# Tuning a minibinder against a Rhodanobacter ATPase

The target is an ATPase, or possibly one domain of it, from an unclassified Rhodanobacter.

Target sequence: MIASTFEYVAYIRTNPDKLWLLLTEPRFIAQYWFGMRCESQWTPGSSWELLSADGQVFDSGTIVEAEPLRWLSIRWQHQLKPELRAEGPSHCTMQLEPSGTAVKLTITHSIDRSPSKLIEAVSAGWPKVVSNLKSLLETGLVALMEPYPANPSRAGLPATH

Starting binder sequence: QVMTPEERAREKARLRAHAPLYKKLTDEFLAAMAAGEKLTPQEMDRGQSAIEIYALLQERLKE

Predicted structure:
């Protein structure tokens, strides 16, 4: 079995109702995800897209599973950067687990290849996105400004330096 | 920015699909309060959040 996997865990002082809203509502997603628009009906089988503010498709895919307030599973295909697109589909899951006054959010992103440029890229990007999500829920403000506004092929990814 | 008619239709469909979740949570919270149930601080927080979220979704549907 050849696979590359990234896992990221954060504890966010919030409740599952608020966290689910911010994970699934495009106007909140844009606030913590560097102006990106994430569009889906969030039901199994529905399409999923991640777009830049000017409407350029960065990623697309399908919702595989959605258990409101608890679990989200996405078949994820990068579309913009040819070398990442060539790696084929990946799988992303988000798990929400209440933990006292916080919710434990676990992001897992995997692809059936090793090594993987896609996994390397999302491994750098997810911590920034989740840090903004946490700050937005806890303080009303995001922690990070857009680190790479001139590189649309790195949606949700950190600057290389 | 101005949504296309197609984008707004997709938004309305999403809001209509998600709003029942928060209505159910709101209704359950209000019923528990009316029945005099003793709720934890976390249950109170979730109930208050559900009410606020449902109202926000309904307002967005009207726009």
């Amino acid at each position: 079995m050849i696979a590359s996997t990234f896992e990221y865990v954060a504890y966010i002082r919030t409740n599952p109702d608020k966290l689910w809203l911010l994970l699934t509502e495009p106007r909140f997603i844009a606030q913590y995800w560097f102006g990106m628009r994430c569009e889906s009906q969030w039901t199994p089988g529905s399409s999923w897209e991640l777009l830049s503010a000017d409407g350029q498709v960065f990623d697309s895919g399908t919702i595989v599973e959605a258990e409101p307030l608890r679990w989200l599973s996405i078949r994820w295909q990068h579309q913009l950067k040819p070398e990442l697109r060539a790696e084929g589909p990946s799988h992303c899951t988000m798990q929400l687990e209440p933990s006292g006054t916080a919710v434990k959010l676990t992001i897992t992103h995997s692809i059936d290849r090793s090594p993987s440029k896609l996994i390397e890229a999302v491994s750098a990007g997810w911590p920034k996105v989740v840090s903004n999500l946490k700050s937005l829920l806890e303080t009303g403000l995001v922690a990070l400004m857009e680190p790479y506004p001139a590189n649309p092929s790195r949606a949700g990814l950190p600057a290389t330096h | 920015q101005v949504m296309t008619p197609e984008e707004r239709a997709r938004e309305k469909a999403r809001l209509r699909a998600h709003a029942p979740l928060y209505k159910k949570l709101t209704d359950e919270f209000l019923a528990a309060m009316a029945a005099g149930e003793k709720l934890t601080p976390q249950e109170m927080d979730r109930g208050q959040s559900a009410i606020e979220i449902y109202a926000l979704l309904q307002e967005r549907l009207k726009e």

Every structure and outcome here is a prediction, with no binding measurements behind it.

## 1. Alanine 50 to histidine

Changing the binder's alanine 50 to histidine leaves expected affinity about the same. Ala50 only grazes the target's Asp17, whereas histidine rests against it and forms a hydrogen bond. Losses elsewhere may cancel that gain, including the packing of binder Tyr22 against the same aspartate. The starting design remains the incumbent, the best design so far.

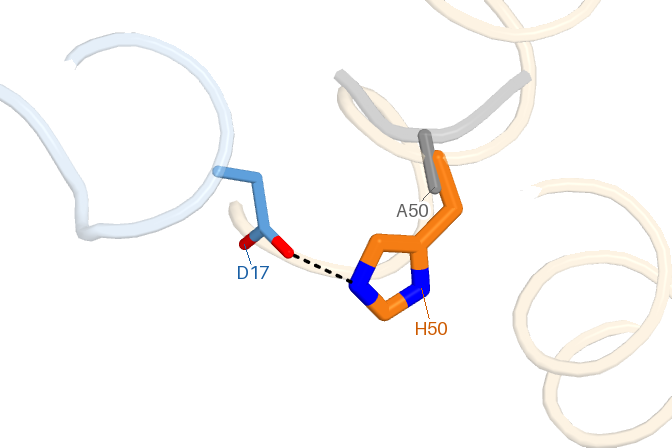
Alanine 50 to histidine beside target Asp17, with the old side chain in gray, the new in orange and the target in blue. These views use one predicted model apiece and draw its polar contacts as dashes; the discussion ignores those that don't recur across predictions.

## 2. Arginine 46 to glycine

Arginine 46 to glycine is expected to reduce affinity sharply. Arg46 lies along the target's Asn15 and Pro16 and forms a salt bridge with Asp17. Glycine, having no side chain, keeps only faint contact here, and binder Arg10 also loses its links to target Glu39 and Gln41. Giving up packing and charge pairing together probably explains the cost.

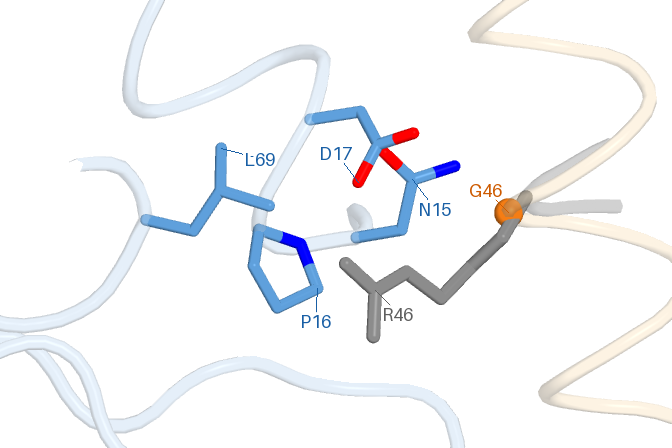
Arginine 46 to glycine, with target Asn15, Pro16, Asp17 and Leu69.

## 3. Serine 49 to lysine

The serine 49 to lysine mutant is far less likely to bind, by the model. Ser49 hydrogen-bonds to the target's Asn15 and sits against Lys18. The mutant cannot be placed reliably, but a long, positive side chain would plausibly crowd this spot and repel the target's lysine.

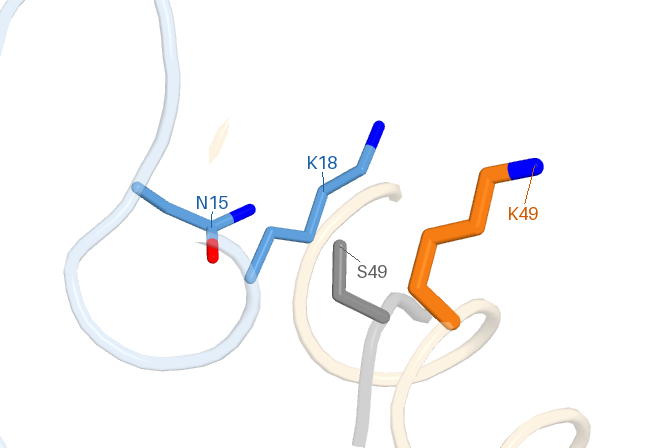
Serine 49 to lysine, with target Asn15 and Lys18.

## 4. Alanine 50 to isoleucine

Mutating alanine 50 to isoleucine is expected to hurt badly. Isoleucine presses against target Asp17, which alanine only brushes. Binder His18 gains a hydrogen bond to target Thr24, while binder Leu56 leaves target Arg27. Unlike histidine, isoleucine may screen the aspartate from water without offering a hydrogen bond in return.

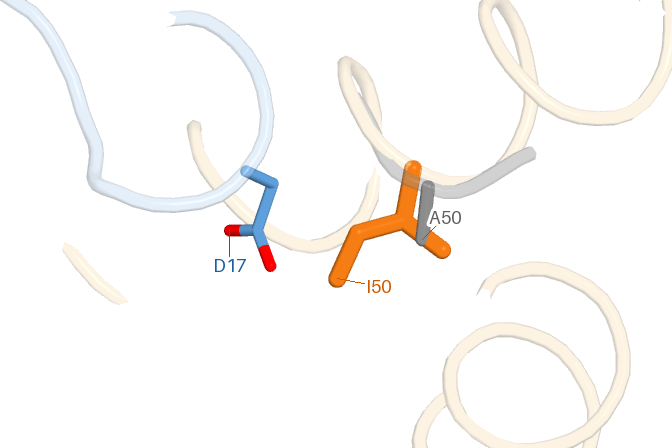
Alanine 50 to isoleucine, next to target Asp17.

## 5. Isoleucine 53 to leucine

Isoleucine 53 to leucine is expected to reduce affinity greatly. Both side chains nestle against the target's Asp17, Lys18 and Leu21. Other contacts come and go, with binder Leu56 again losing target Arg27, but they do not readily explain so large a drop. The position may depend on isoleucine's particular branching.

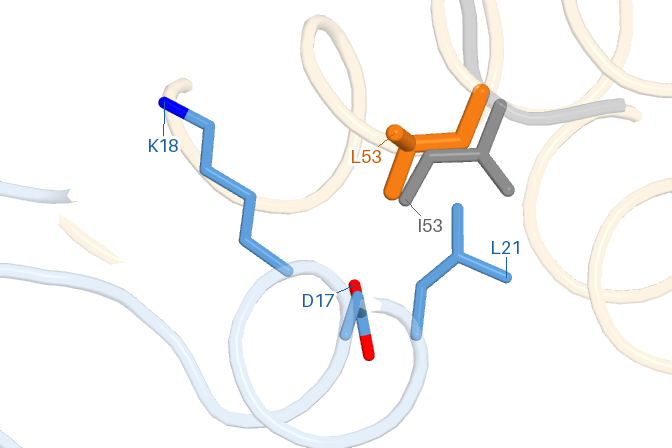
Isoleucine 53 to leucine, among target Asp17, Lys18 and Leu21.

## 6. Leucine 57 to asparagine

With leucine 57 changed to asparagine, the design is less likely to bind, by the model. Leu57 skims the target's Leu21 and Glu25, while asparagine makes no lasting contact. Binder Tyr22 also stops leaning on target Asp17, suggesting that the leucine helps position other interface side chains.

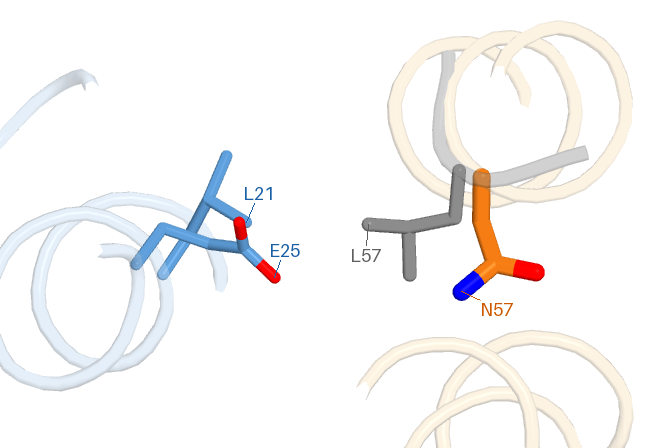
Leucine 57 to asparagine, near target Leu21 and Glu25.

## 7. Leucine 57 to aspartate

Leucine 57 to aspartate is also expected to hurt. Leucine's light contact disappears, as do the salt bridge from binder Glu7 to target Arg37 and the packing of binder Ile53 against target Lys18. Since neutral asparagine suffers too, the loss of hydrophobic bulk is a likelier cause than the new charge alone.

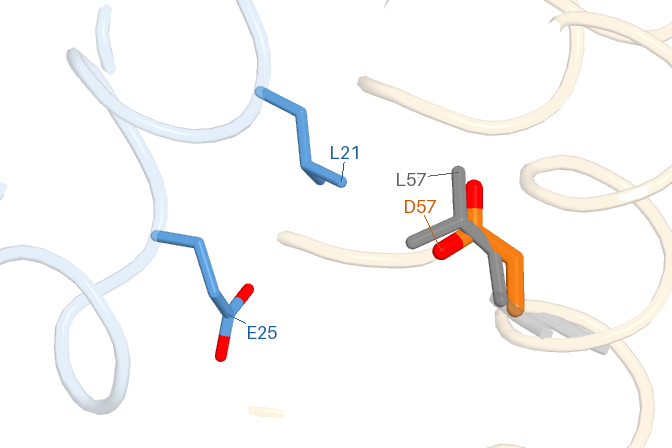
Leucine 57 to aspartate, near target Leu21 and Glu25.

## 8. Arginine 46 to glutamate

Switching arginine 46 to glutamate is expected to reduce affinity. Glutamate still lies against the target's Asn15 and Pro16 but cannot pair with Asp17, and binder Arg14 loses its salt bridge to target Glu25. The penalty is milder than glycine's, which suggests that both packing and positive charge contribute here.

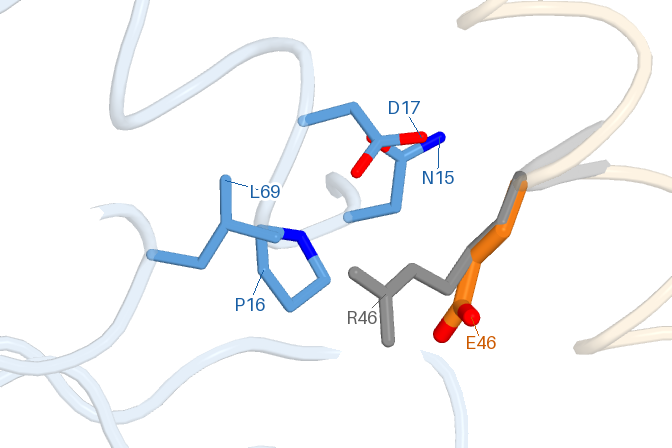
Arginine 46 to glutamate, with target Asn15, Pro16, Asp17 and Leu69.

## 9. Arginine 60 to phenylalanine

Arginine 60 to phenylalanine is expected to enhance affinity. Arg60 has no stable partner on the target, whereas the ring settles against the target's Glu25 and Arg27. Binder Leu56 loses touch with Arg27, but binder Glu11 and Glu63 gain salt bridges to it, even as the like-charged binder Arg8 comes close.

Aromatic faces pair well with arginine, and removing a positive charge may also make this end of the binder more welcoming to Arg27. This mutant becomes the incumbent, and Phe60 is carried forward.

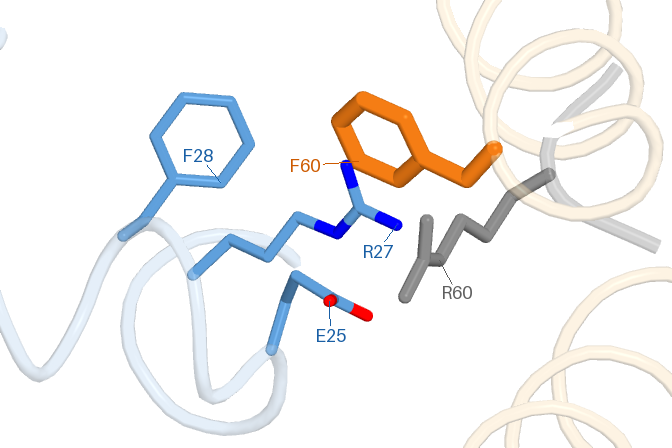
Arginine 60 to phenylalanine, with target Glu25, Arg27 and Phe28.

## 10. Leucine 21 to phenylalanine

Changing the binder's leucine 21 to phenylalanine makes it much less likely to bind than the new incumbent, by the model. The leucine fits against Pro68 and Leu69 in a target loop. No dependable arrangement emerges for the mutant, so it is only an inference that the rigid ring is too large.

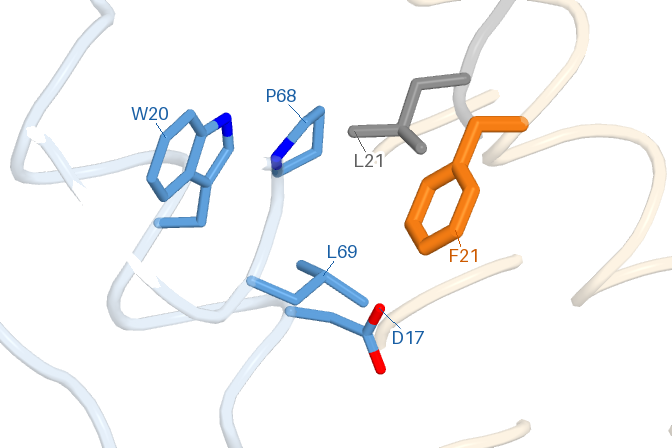
Binder leucine 21 to phenylalanine, with target Asp17, Trp20, Pro68 and Leu69.

## 11. Tyrosine 22 to asparagine

Tyrosine 22 to asparagine is expected to hurt severely. Tyr22 rests on target Asp17 and hydrogen-bonds to the target backbone at Asp17 and Leu21. The mutant's position on the target is uncertain. Asparagine can form hydrogen bonds, but it probably falls short of the atoms that tyrosine reaches.

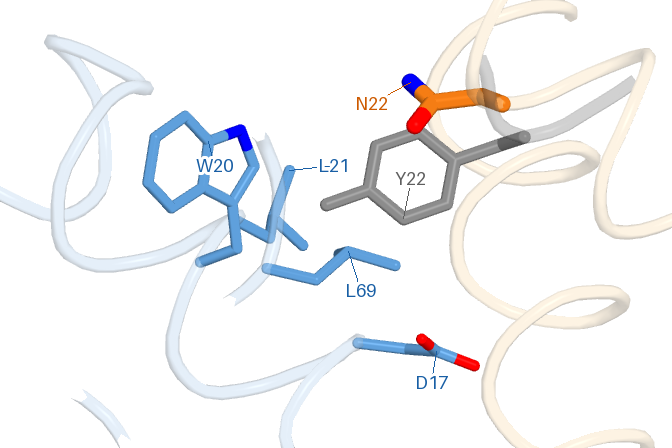
Tyrosine 22 to asparagine, overlaid on the incumbent's pose, with target Asp17, Trp20, Leu21 and Leu69.

## 12. Alanine 50 to phenylalanine

A large reduction in affinity is expected from alanine 50 to phenylalanine. The ring turns a glancing contact with target Asp17 into close packing, and binder His18 parts from target Trp42. As with isoleucine, nonpolar bulk seems a poor neighbor for this carboxylate. Histidine, bulky but able to hydrogen-bond, is tolerated.

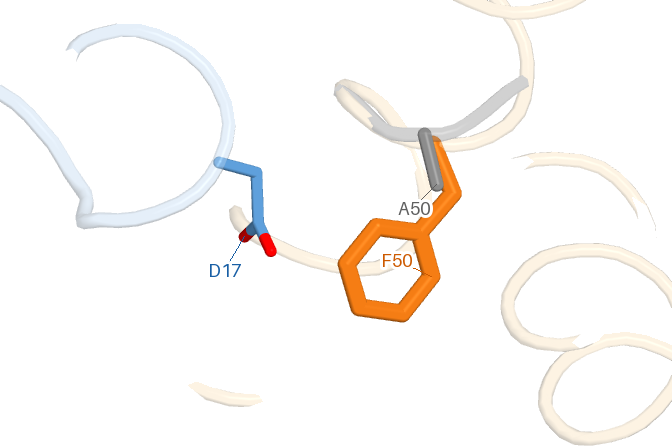
Alanine 50 to phenylalanine, beside target Asp17.

## 13. Glutamate 7 to asparagine

By the model, the glutamate 7 to asparagine mutant is less likely to bind. Glu7 forms a salt bridge with target Arg37, while the shorter, neutral asparagine finds no consistent partner. A new hydrogen bond from binder His18 to target Thr24 apparently fails to compensate.

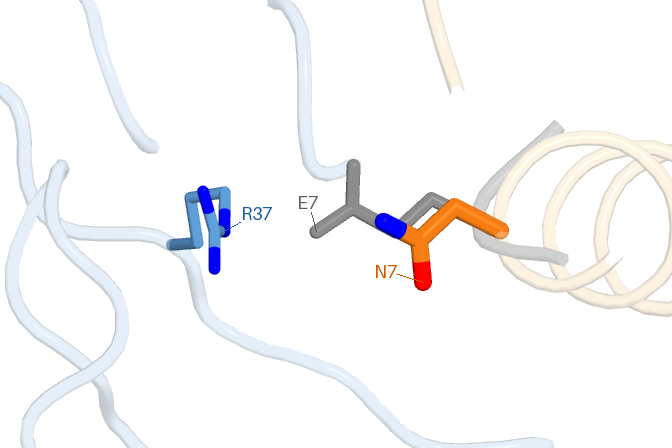
Glutamate 7 to asparagine, with target Arg37.

## 14. Phenylalanine 60 to leucine

Phenylalanine 60 to leucine is expected to reduce affinity. Leucine keeps the contact with target Arg27 but not with Glu25, and binder His18 comes away from target Trp42. Hydrophobicity alone seems insufficient here, perhaps because a broad, flat ring covers the patch better. Phe60 stays.

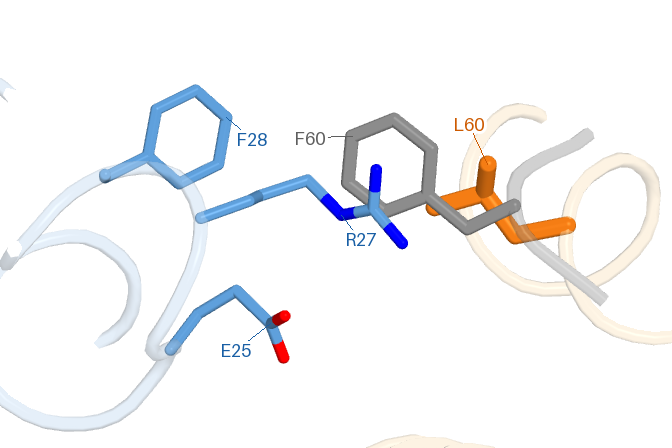
Phenylalanine 60 to leucine, with target Glu25, Arg27 and Phe28.

## 15. Tyrosine 22 to proline

Tyrosine 22 to proline leaves the design far less likely to bind, by the model. As with asparagine, the predicted complex is unreliable. Proline cannot reproduce tyrosine's hydrogen bonds to the target backbone, and it may also kink the binder's first helix.

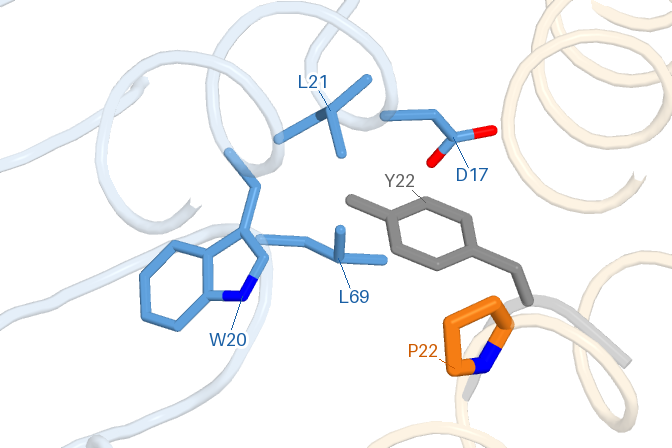
Tyrosine 22 to proline, overlaid on the incumbent's pose, with target Asp17, Trp20, Leu21 and Leu69.

## 16. Arginine 14 to lysine

Mutating arginine 14 to lysine is expected to hurt greatly. Arg14 forms a salt bridge with target Glu25 and lies against Pro26, but lysine holds neither. The binder shifts, separating its Glu11 from target Arg27 and its His18 from target Trp42. The charge is unchanged, so arginine's reach and flat, hydrogen-bonding tip are probably what matter.

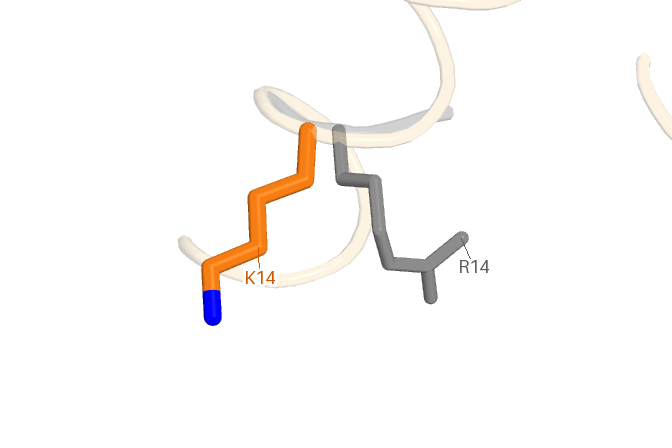
Arginine 14 to lysine, with the incumbent overlaid on the mutant's pose and no target residue close enough to draw.

## 17. Proline 20 to alanine

Proline 20 to alanine is expected to help. Neither residue makes sustained contact with the target, so the effect is presumably indirect. Alanine suits a helix much better than proline and may let the first helix sit more favorably.

Binder His18 gains a hydrogen bond to target Thr24, and binder Phe60 reaches target Phe28. Like charges also separate: binder Arg8 from target Arg27, and binder Glu11 from target Glu25. Although binder Arg10 loses its salt bridge to target Glu39, this mutant becomes the incumbent.

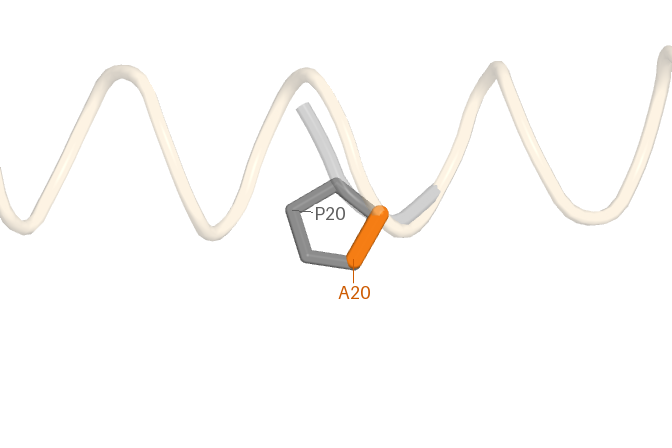
Proline 20 to alanine, with no target residue close enough to draw.

## The resulting design

The best design overall combines arginine 60 to phenylalanine with proline 20 to alanine. By the model, it is far more likely to bind than the starting design, and its interface is predicted with confidence.

Final binder sequence: QVMTPEERAREKARLRAHAALYKKLTDEFLAAMAAGEKLTPQEMDRGQSAIEIYALLQEFLKE

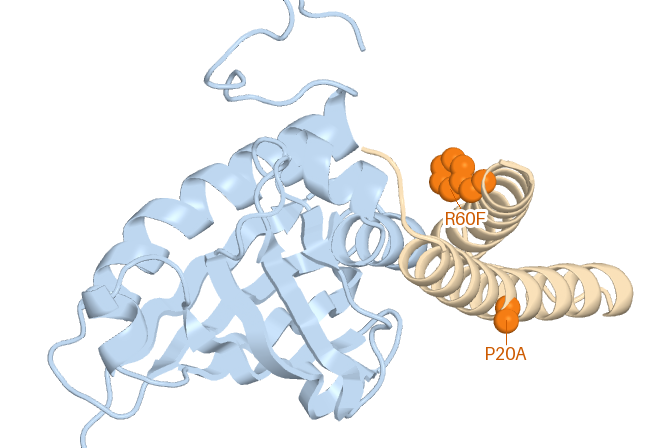
The whole final complex, with the target in pale blue, the binder in pale orange and the changed side chains as orange spheres.

## What this target wants from a binder

Around the target's Asn15 to Leu21, the predictions favor a precise fit. On the binder, that means a tyrosine at 22 to reach the target backbone, an arginine at 46 to pair with target Asp17, a small hydrogen-bonding residue at 49 and isoleucine at 53. Leucine is favored at binder position 21, against the target's Pro68 loop, and at 57, on the interface's edge.

Around the target's Glu25 to Phe28, they favor arginine at binder position 14 and an aromatic ring at 60, with binder Glu11 and Glu63 complementing target Arg27. In the binder's first helix, glutamate fares better than asparagine at 7, and alanine better than proline at 20.

The predictions argue against nonpolar bulk at binder position 50, lysine at 49, phenylalanine at 21 and short polar side chains at 57. They also caution against assuming that similar residues are interchangeable: lysine at 14 and leucine at 53 each carry a large predicted cost.